The target is the 3-phenylpropionate/cinnamic acid dioxygenase small subunit from Actinomycetes: MPLSTADRLAIHELISLHGHLADDRRHDDLAELLTEDAAYDVSDFGLGTVRGLPALTDLFRTAPGDQPRGHHVTNVIVTEEPGLDDVARVRSKGIAVMADGRADTVGYDDEVVRTPAGWRIRRRKVVARS

The starting nanobody, numbered sequentially along its chain, is: QVQLQESGGGLVQAGGSLRLSCAASERTSSIKTVGWFRQAPGREREFLAQIRLSDGKGYYAESVKDRTTISRDNAKNTVYLEMNNLNADDTGIYFCAASKSGIVIFRAQYSYWGQGTQVTVSS

Computed backbone of the complex, before any changes:
């Protein structure tokens, strides 16, 4: 079943929301981004897979300092999951821009799901780029 | 500016252990995370472990987690890496790095790097 145009727009906004939450230090609002049981695979970065909103909130509670000046998401591709109306795959790129002008990039491979409250990320793999 | 100095490298027998130290300059209070990396000859730099300084929680690369411990000594402004059961694949230059961020996903967030200490594992 095809995703509607509204669904695709909502998914694009969802993917962008992470950057706003990170930049605004809104770690208590992760339920707007993630499912309660979300899995965040950061094993390429030595953090393993972090599961559940409590653990993910702890992970994202960061002191100021070397935090990127901006977290940006680009190159968003939404792919339908065959036979499933409530699941989609999303591939995107994350770009961190540091206060001193350095930049770094990662890939995101996501599974997003429709919930009563809207689309949410259920699984995310953060892919290192060498 | 934070200065990091690794020590404790050298020649180690296979099956043995290493204990490396990462001493920080007097301004360590702004540092939130310290990580350890290594670079084997002809290989890219590899993440080993990181420690969140606020609570001492360690995070480990899956490949080494069963034989590796990262720890801190607040009184000495020093972070330690211990690794047991060494083999030839553990040979390389070991680096410590530091970040003012409590979450380090982007490698660019490690803004301070030591010069490295050589570890050579012999049979």
């Amino acid at each position: 079943m095809p995703l509607s145009t509204a669904d695709r727009l909502a998914i694009h906004e969802l993917i962008s929301l992470h950057g706003h939450l990170a930049d605004d230090r809104r770690h208590d609002d992760l339920a707007e981004l993630l499912t309660e049981d979300a899995a965040y695979d950061v094993s390429d970065f030595g953090l393993g897979t972090v599961r559940g909103l409590p653990a993910l909130t702890d992970l994202f509670r960061t002191a100021p300092g070397d935090q990127p000046r901006g977290h940006h998401v680009t190159n968003v591709i939404v792919t339908e999951e065959p036979g499933l109306d409530d699941v989609a795959r999303v591939r995107s790129k994350g770009i961190a821009v540091m206060a001193d002008g350095r930049a770094d990039t990662v890939g995101y491979d996501d599974e997003v799901v429709r919930t009563p409250a809207g689309w949410r990320i259920r699984r995310r793999k953060v892919v290192a780029r060498s | 500016q934070v200065q990091l100095q690794e020590s404790g490298g050298g020649l180690v027998q296979a099956g043995g252990s290493l204990r490396l130290s990462c001493a920080a300059s007097e301004r360590t209070s702004s540092i939130k995370t310290v990580g350890w990396f290594r670079q084997a000859p002809g290989r890219e730099r590899e993440f080993l472990a990181q420690i969140r300084l606020s609570d001492g929680k360690g995070y480990y690369a899956e490949s080494v987690k069963d034989r590796t411990t990262i720890s801190r000594d607040n009184a000495k402004n020093t972070v330690y890496l211990e690794m047991n059961n060494l083999n030839a694949d553990d040979t390389g230059i070991y680096f410590c790095a530091a970040s003012k961020s409590g979450i380090v996903i982007f490698r660019a967030q490690y803004s301070y790097w030591g010069q490295g200490t050589q570890v050579t594992v012999s049979s």

All structures and binding effects here are computed rather than measured, so they may be mistaken.

The first step, S111Q in CDR3, leaves predicted binding about the same. The binder's Ser111 hydrogen-bonds to target Asp66 and Arg102. Glutamine could do similar chemistry, but its placement is uncertain, and the starting sequence remains the working design.

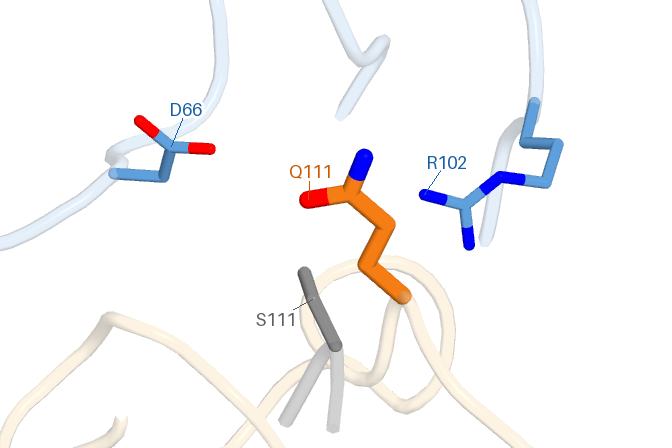
S111Q near target Asp66 and Arg102, with the old side chain gray, the new one orange and target residues blue. Throughout, dashed lines are the polar contacts of just the one model drawn; some don't hold up in repeat predictions, and the text doesn't count them.

With S101P, the nanobody is predicted to bind worse. Proline lacks the hydroxyl with which serine can hydrogen-bond to target Gln67, and it restricts the backbone. Either could matter, but the variant has no reliable pose to inspect.

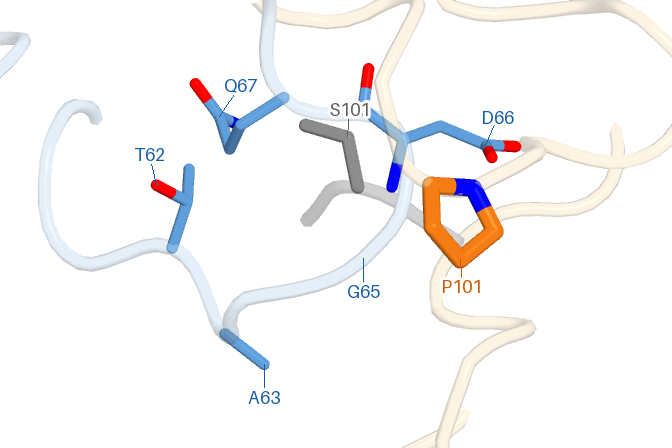
S101P overlaid on the earlier pose, near target Asp66 and Gln67.

S99W weakens predicted binding. Ser99 only grazes target Asp66, and the tryptophan cannot be placed with confidence. There may be too little room for its rings.

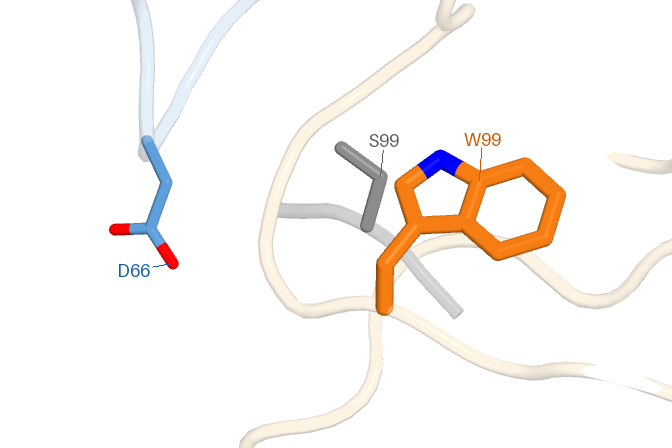
S99W beside target Asp66.

I105M makes little difference to predicted binding. Isoleucine rests against target Phe45, while methionine reaches Val42 and Phe60 instead. This looks like an even trade of hydrophobic contacts, and Ile105 stays.

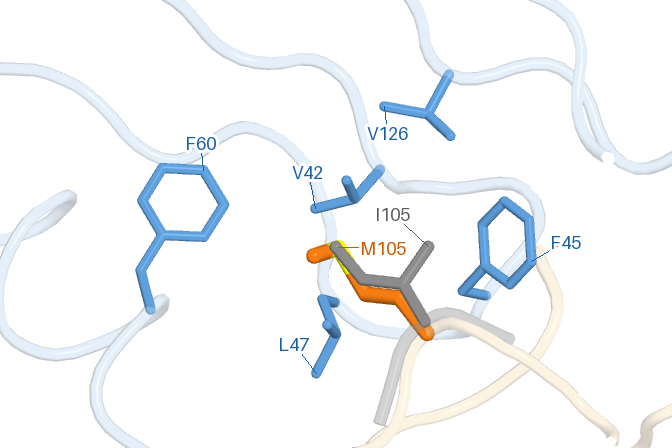
I105M among target Val42, Phe45 and Phe60.

Combining Q50I, R52M and F106P makes the modelled interface deteriorate. In the working design, Gln50 meets target Leu47, Arg52 brushes target Asp58, and Phe106 lies on target Ala96, Asp104 and Val106. The new arrangement is uncertain, and no single substitution can be blamed.

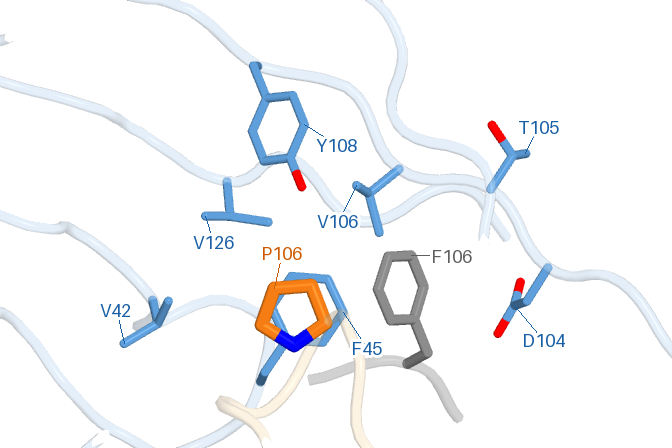
F106P overlaid on the earlier pose, near target Asp104 and Val106.

Y110D is expected to give a weaker binder. Tyr110 has only marginal contact with target Arg102. Aspartate might seem a natural partner for that arginine, but no dependable pose emerges. Perhaps the ring helps support CDR3.

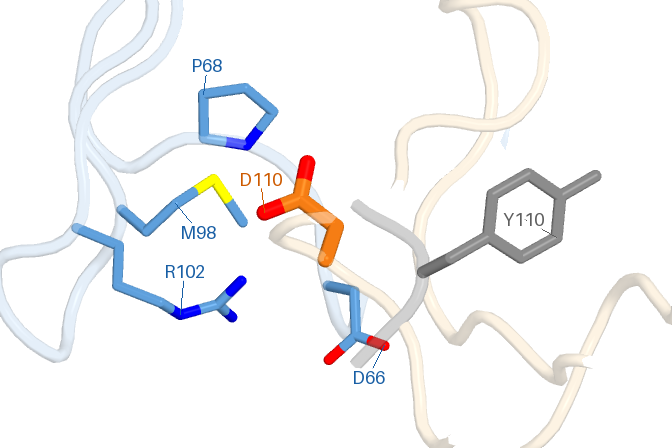
Y110D overlaid on the earlier pose, near target Arg102.

The next step joins S101R, V104A and A108P, and predicted binding is weaker. The binder's Ser101 bonds to target Gln67, and Val104 skims target Leu47. Ala108 touches target Met98 and hydrogen-bonds through its backbone to target Arg102 and Asp104. Proline has no backbone NH to donate, a plausible cost, though the substitutions are not separated and their geometry is unclear.

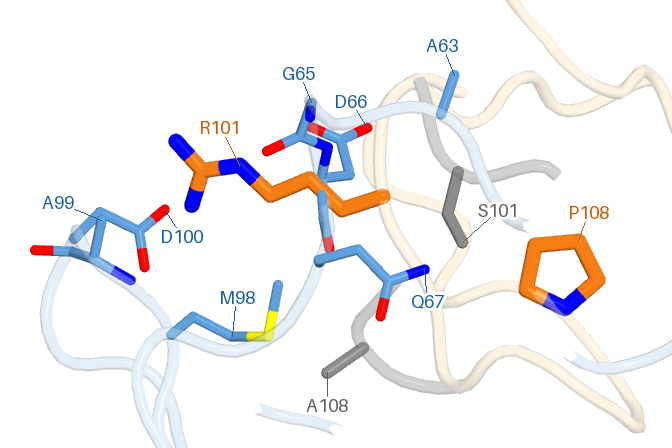
S101R and A108P overlaid on the earlier pose, near target Gln67 and Met98.

S99K is predicted to bind worse. Although serine sits at the edge of target Asp66, lysine yields no trustworthy model of a salt bridge. Together with the tryptophan result, this suggests that position 99 suits a small residue.

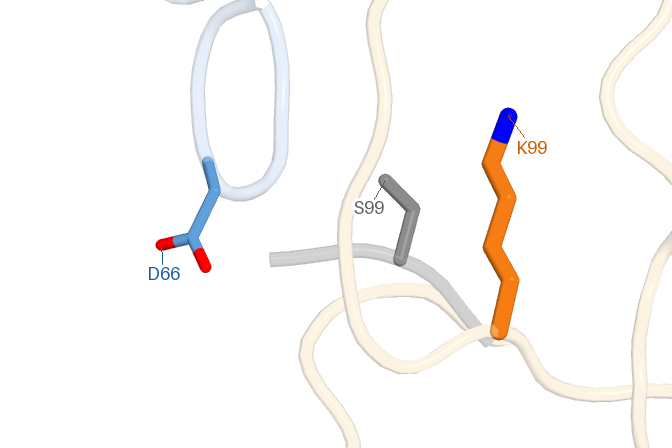
S99K beside target Asp66.

After K100Y, predicted binding is essentially unchanged. Both residues lie against target Gly65 and Asp66, although tyrosine loses the backbone hydrogen bond to Asp66. The positive charge seems dispensable, but the working design keeps Lys100.

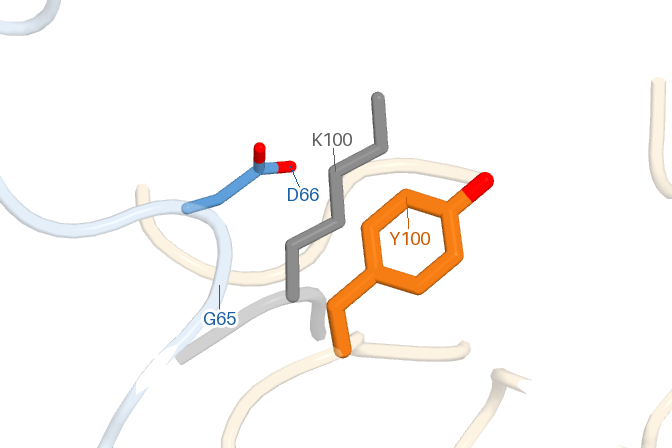
K100Y against target Gly65 and Asp66.

The modelled interface deteriorates with F106I. Phenylalanine covers the target's strand residues Ala96, Asp104 and Val106, whereas isoleucine has no well-defined placement. Hydrophobicity alone appears insufficient, and branching close to the backbone may fit poorly.

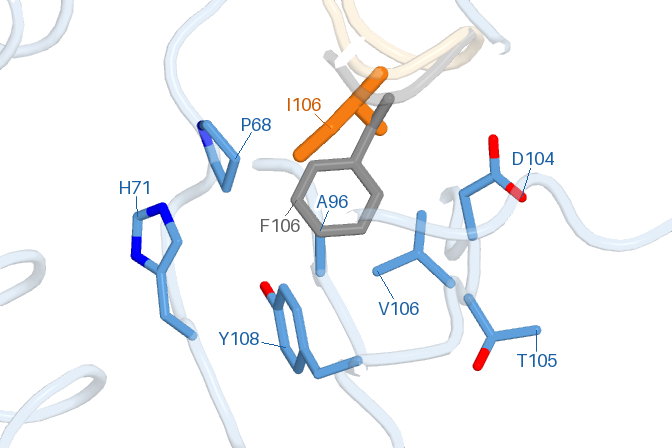
F106I near target Ala96, Asp104 and Val106.

Together, I105W, F106S and Q109H are expected to make a weaker binder. They replace, respectively, the residues contacting target Phe45, the strand surface around Ala96, and Pro68 and Met98. Without a credible new pose, the contacts cannot tell us which change matters.

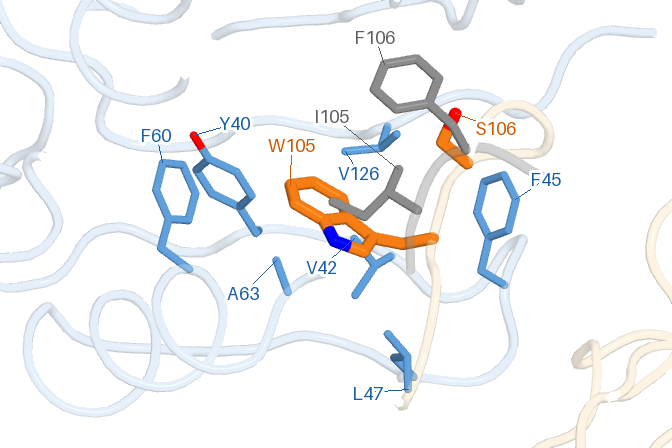
I105W and F106S near target Val42, Phe45 and Phe60.

With Y59F, V104P and S111D, the modelled interface improves. In CDR2, Phe59 keeps tyrosine's contact with target Leu47 and adds Gly46. Pro104 makes no consistent contact, giving up valine's faint one. Asp111 trades serine's hydrogen bonds for a salt bridge with target Arg102.

Elsewhere, binder Glu44 pairs with target Arg129, and binder Gly102 gains a backbone hydrogen bond to target Pro64. Against that, binder Arg107 approaches the like-charged Arg129, and binder Ser101 and Ile103 lose their respective contacts with target Gln67 and Leu59. The credit belongs to the set, and all three substitutions enter the working design.

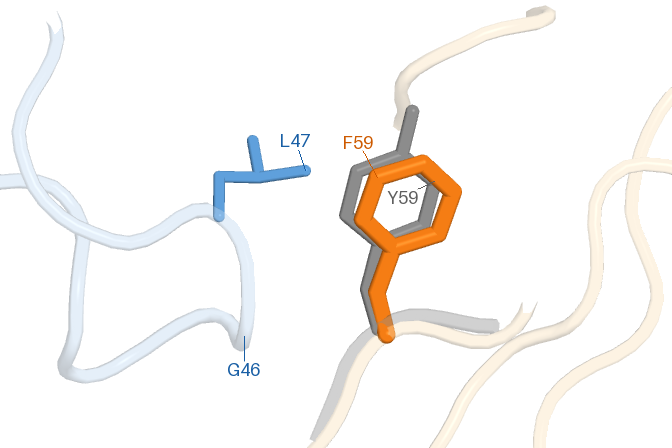
Y59F near target Gly46 and Leu47, with the old binder overlaid on the new pose.

K32Q, in CDR1, leaves predicted binding level. Lys32 now rests on target Gly65, while glutamine only brushes Pro64, and binder Asp111 ends up near the like-charged target Asp66. The substitution is not carried forward.

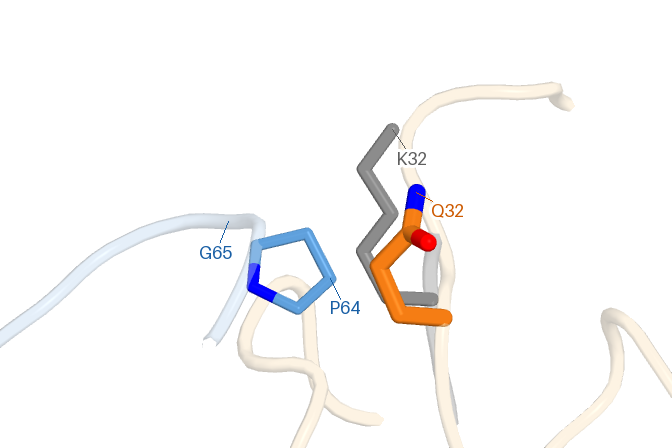
K32Q beside target Pro64 and Gly65.

K32Y is predicted to bind better. Tyrosine covers both Pro64 and Gly65 of the target, where lysine meets only Gly65. A flat aromatic ring plausibly suits a proline ring and the exposed backbone of glycine. Tyr32 joins the working design.

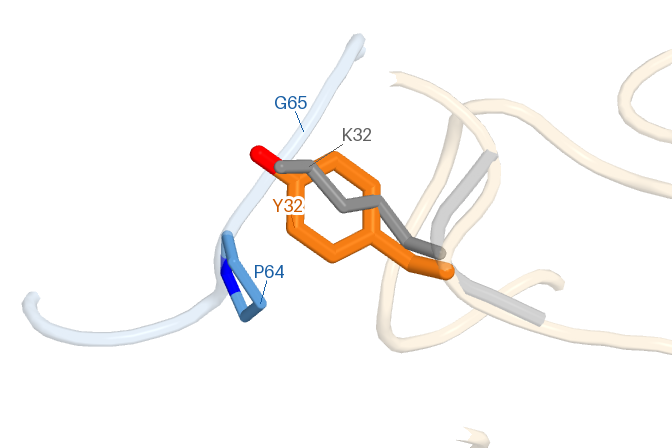
K32Y beside target Pro64 and Gly65.

Predicted binding is far weaker with A108V. Alanine nestles against target Met98 and Asp104, its backbone bonded to Arg102 and Asp104. Valine cannot be placed reliably, and its extra methyl groups may force this close approach apart.

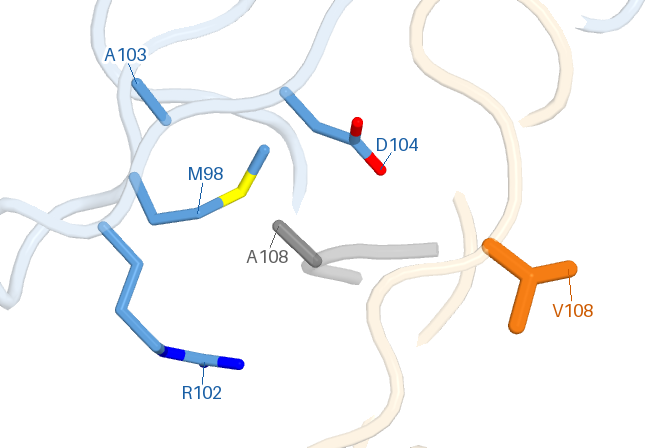
A108V overlaid on the earlier pose, among target Met98, Arg102 and Asp104.

F106N is expected to make a much stronger binder. Asparagine loses the ring's contact with target Thr105, but keeps Ala96, Asp104 and Val106 and adds a hydrogen bond to the Asp104 backbone. Binder Arg107 and Ala108 give up their backbone bonds to Asp104, while Arg107 now lies against it and forms a salt bridge. Binder Ile103 also regains target Leu59.

A compact amide may satisfy the target's backbone in a way that neither phenylalanine nor isoleucine can, letting the loop settle differently. The working design takes Asn106.

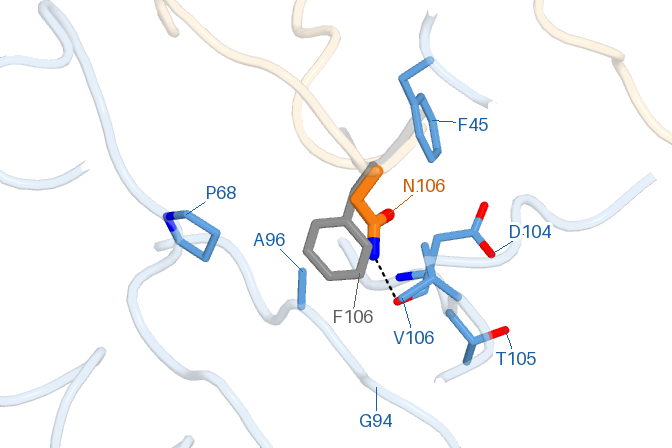
F106N among target Ala96, Asp104, Thr105 and Val106.

The reversion Y32K is predicted to bind far worse. Lysine retains target Gly65 but loses Pro64, supporting the idea that the ring's contact with proline matters even with Asn106 present. Tyr32 stays.

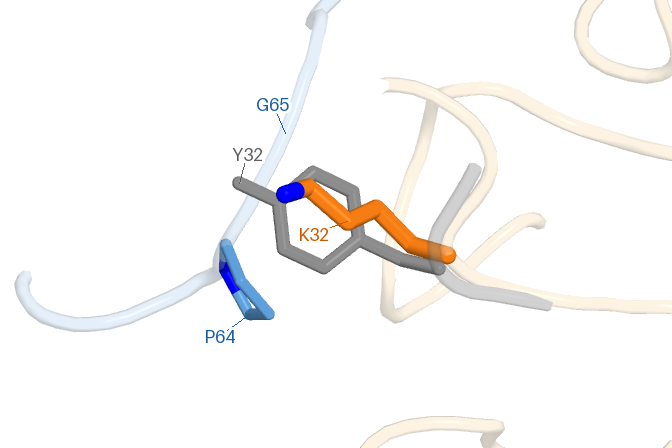
Y32K beside target Pro64 and Gly65.

When Y32K comes with R107Q and Q109Y, the modelled interface deteriorates sharply. This step removes the ring over target Pro64, the charge paired with target Asp104, and the glutamine against target Pro68 and Met98. No convincing pose results. Since Y32K alone is so costly, the effect of the other two is unknown.

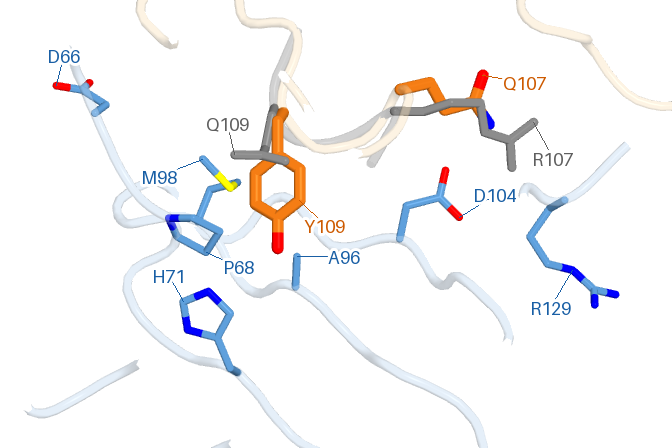
R107Q and Q109Y overlaid on the earlier pose, near target Pro68, Met98, Asp104 and Arg129.

The best design carries K32Y, Y59F, V104P, F106N and S111D, and is predicted to bind far better than the start, with a confidently modelled interface: QVQLQESGGGLVQAGGSLRLSCAASERTSSIYTVGWFRQAPGREREFLAQIRLSDGKGFYAESVKDRTTISRDNAKNTVYLEMNNLNADDTGIYFCAASKSGIPINRAQYDYWGQGTQVTVSS

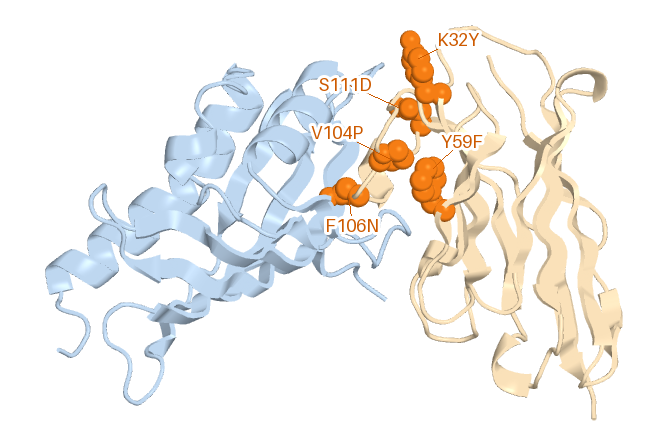
The final complex, with the target pale blue, the binder pale orange and the substituted side chains as orange spheres.

The predictions favor a binder whose CDR3 fits closely against the target's strand surface from Ala96 to Val106. That means a compact hydrogen-bonding amide at binder position 106 and a very small side chain at 108. In CDR1, they favor an aromatic ring at 32, over target Pro64 and Gly65. Single substitutions support each of these choices.

The models also pair binder Arg107 with target Asp104 and binder Asp111 with target Arg102, and place the binder's hydrophobic Phe59, Ile103 and Ile105 on the target patch formed by Phe45, Leu47, Leu59 and Phe60. Their individual contributions are less certain. Methionine at 105 and tyrosine at 100 appear tolerated, while the predictions argue against large residues at 99, proline at 101, isoleucine at 106, valine at 108 and aspartate at 110.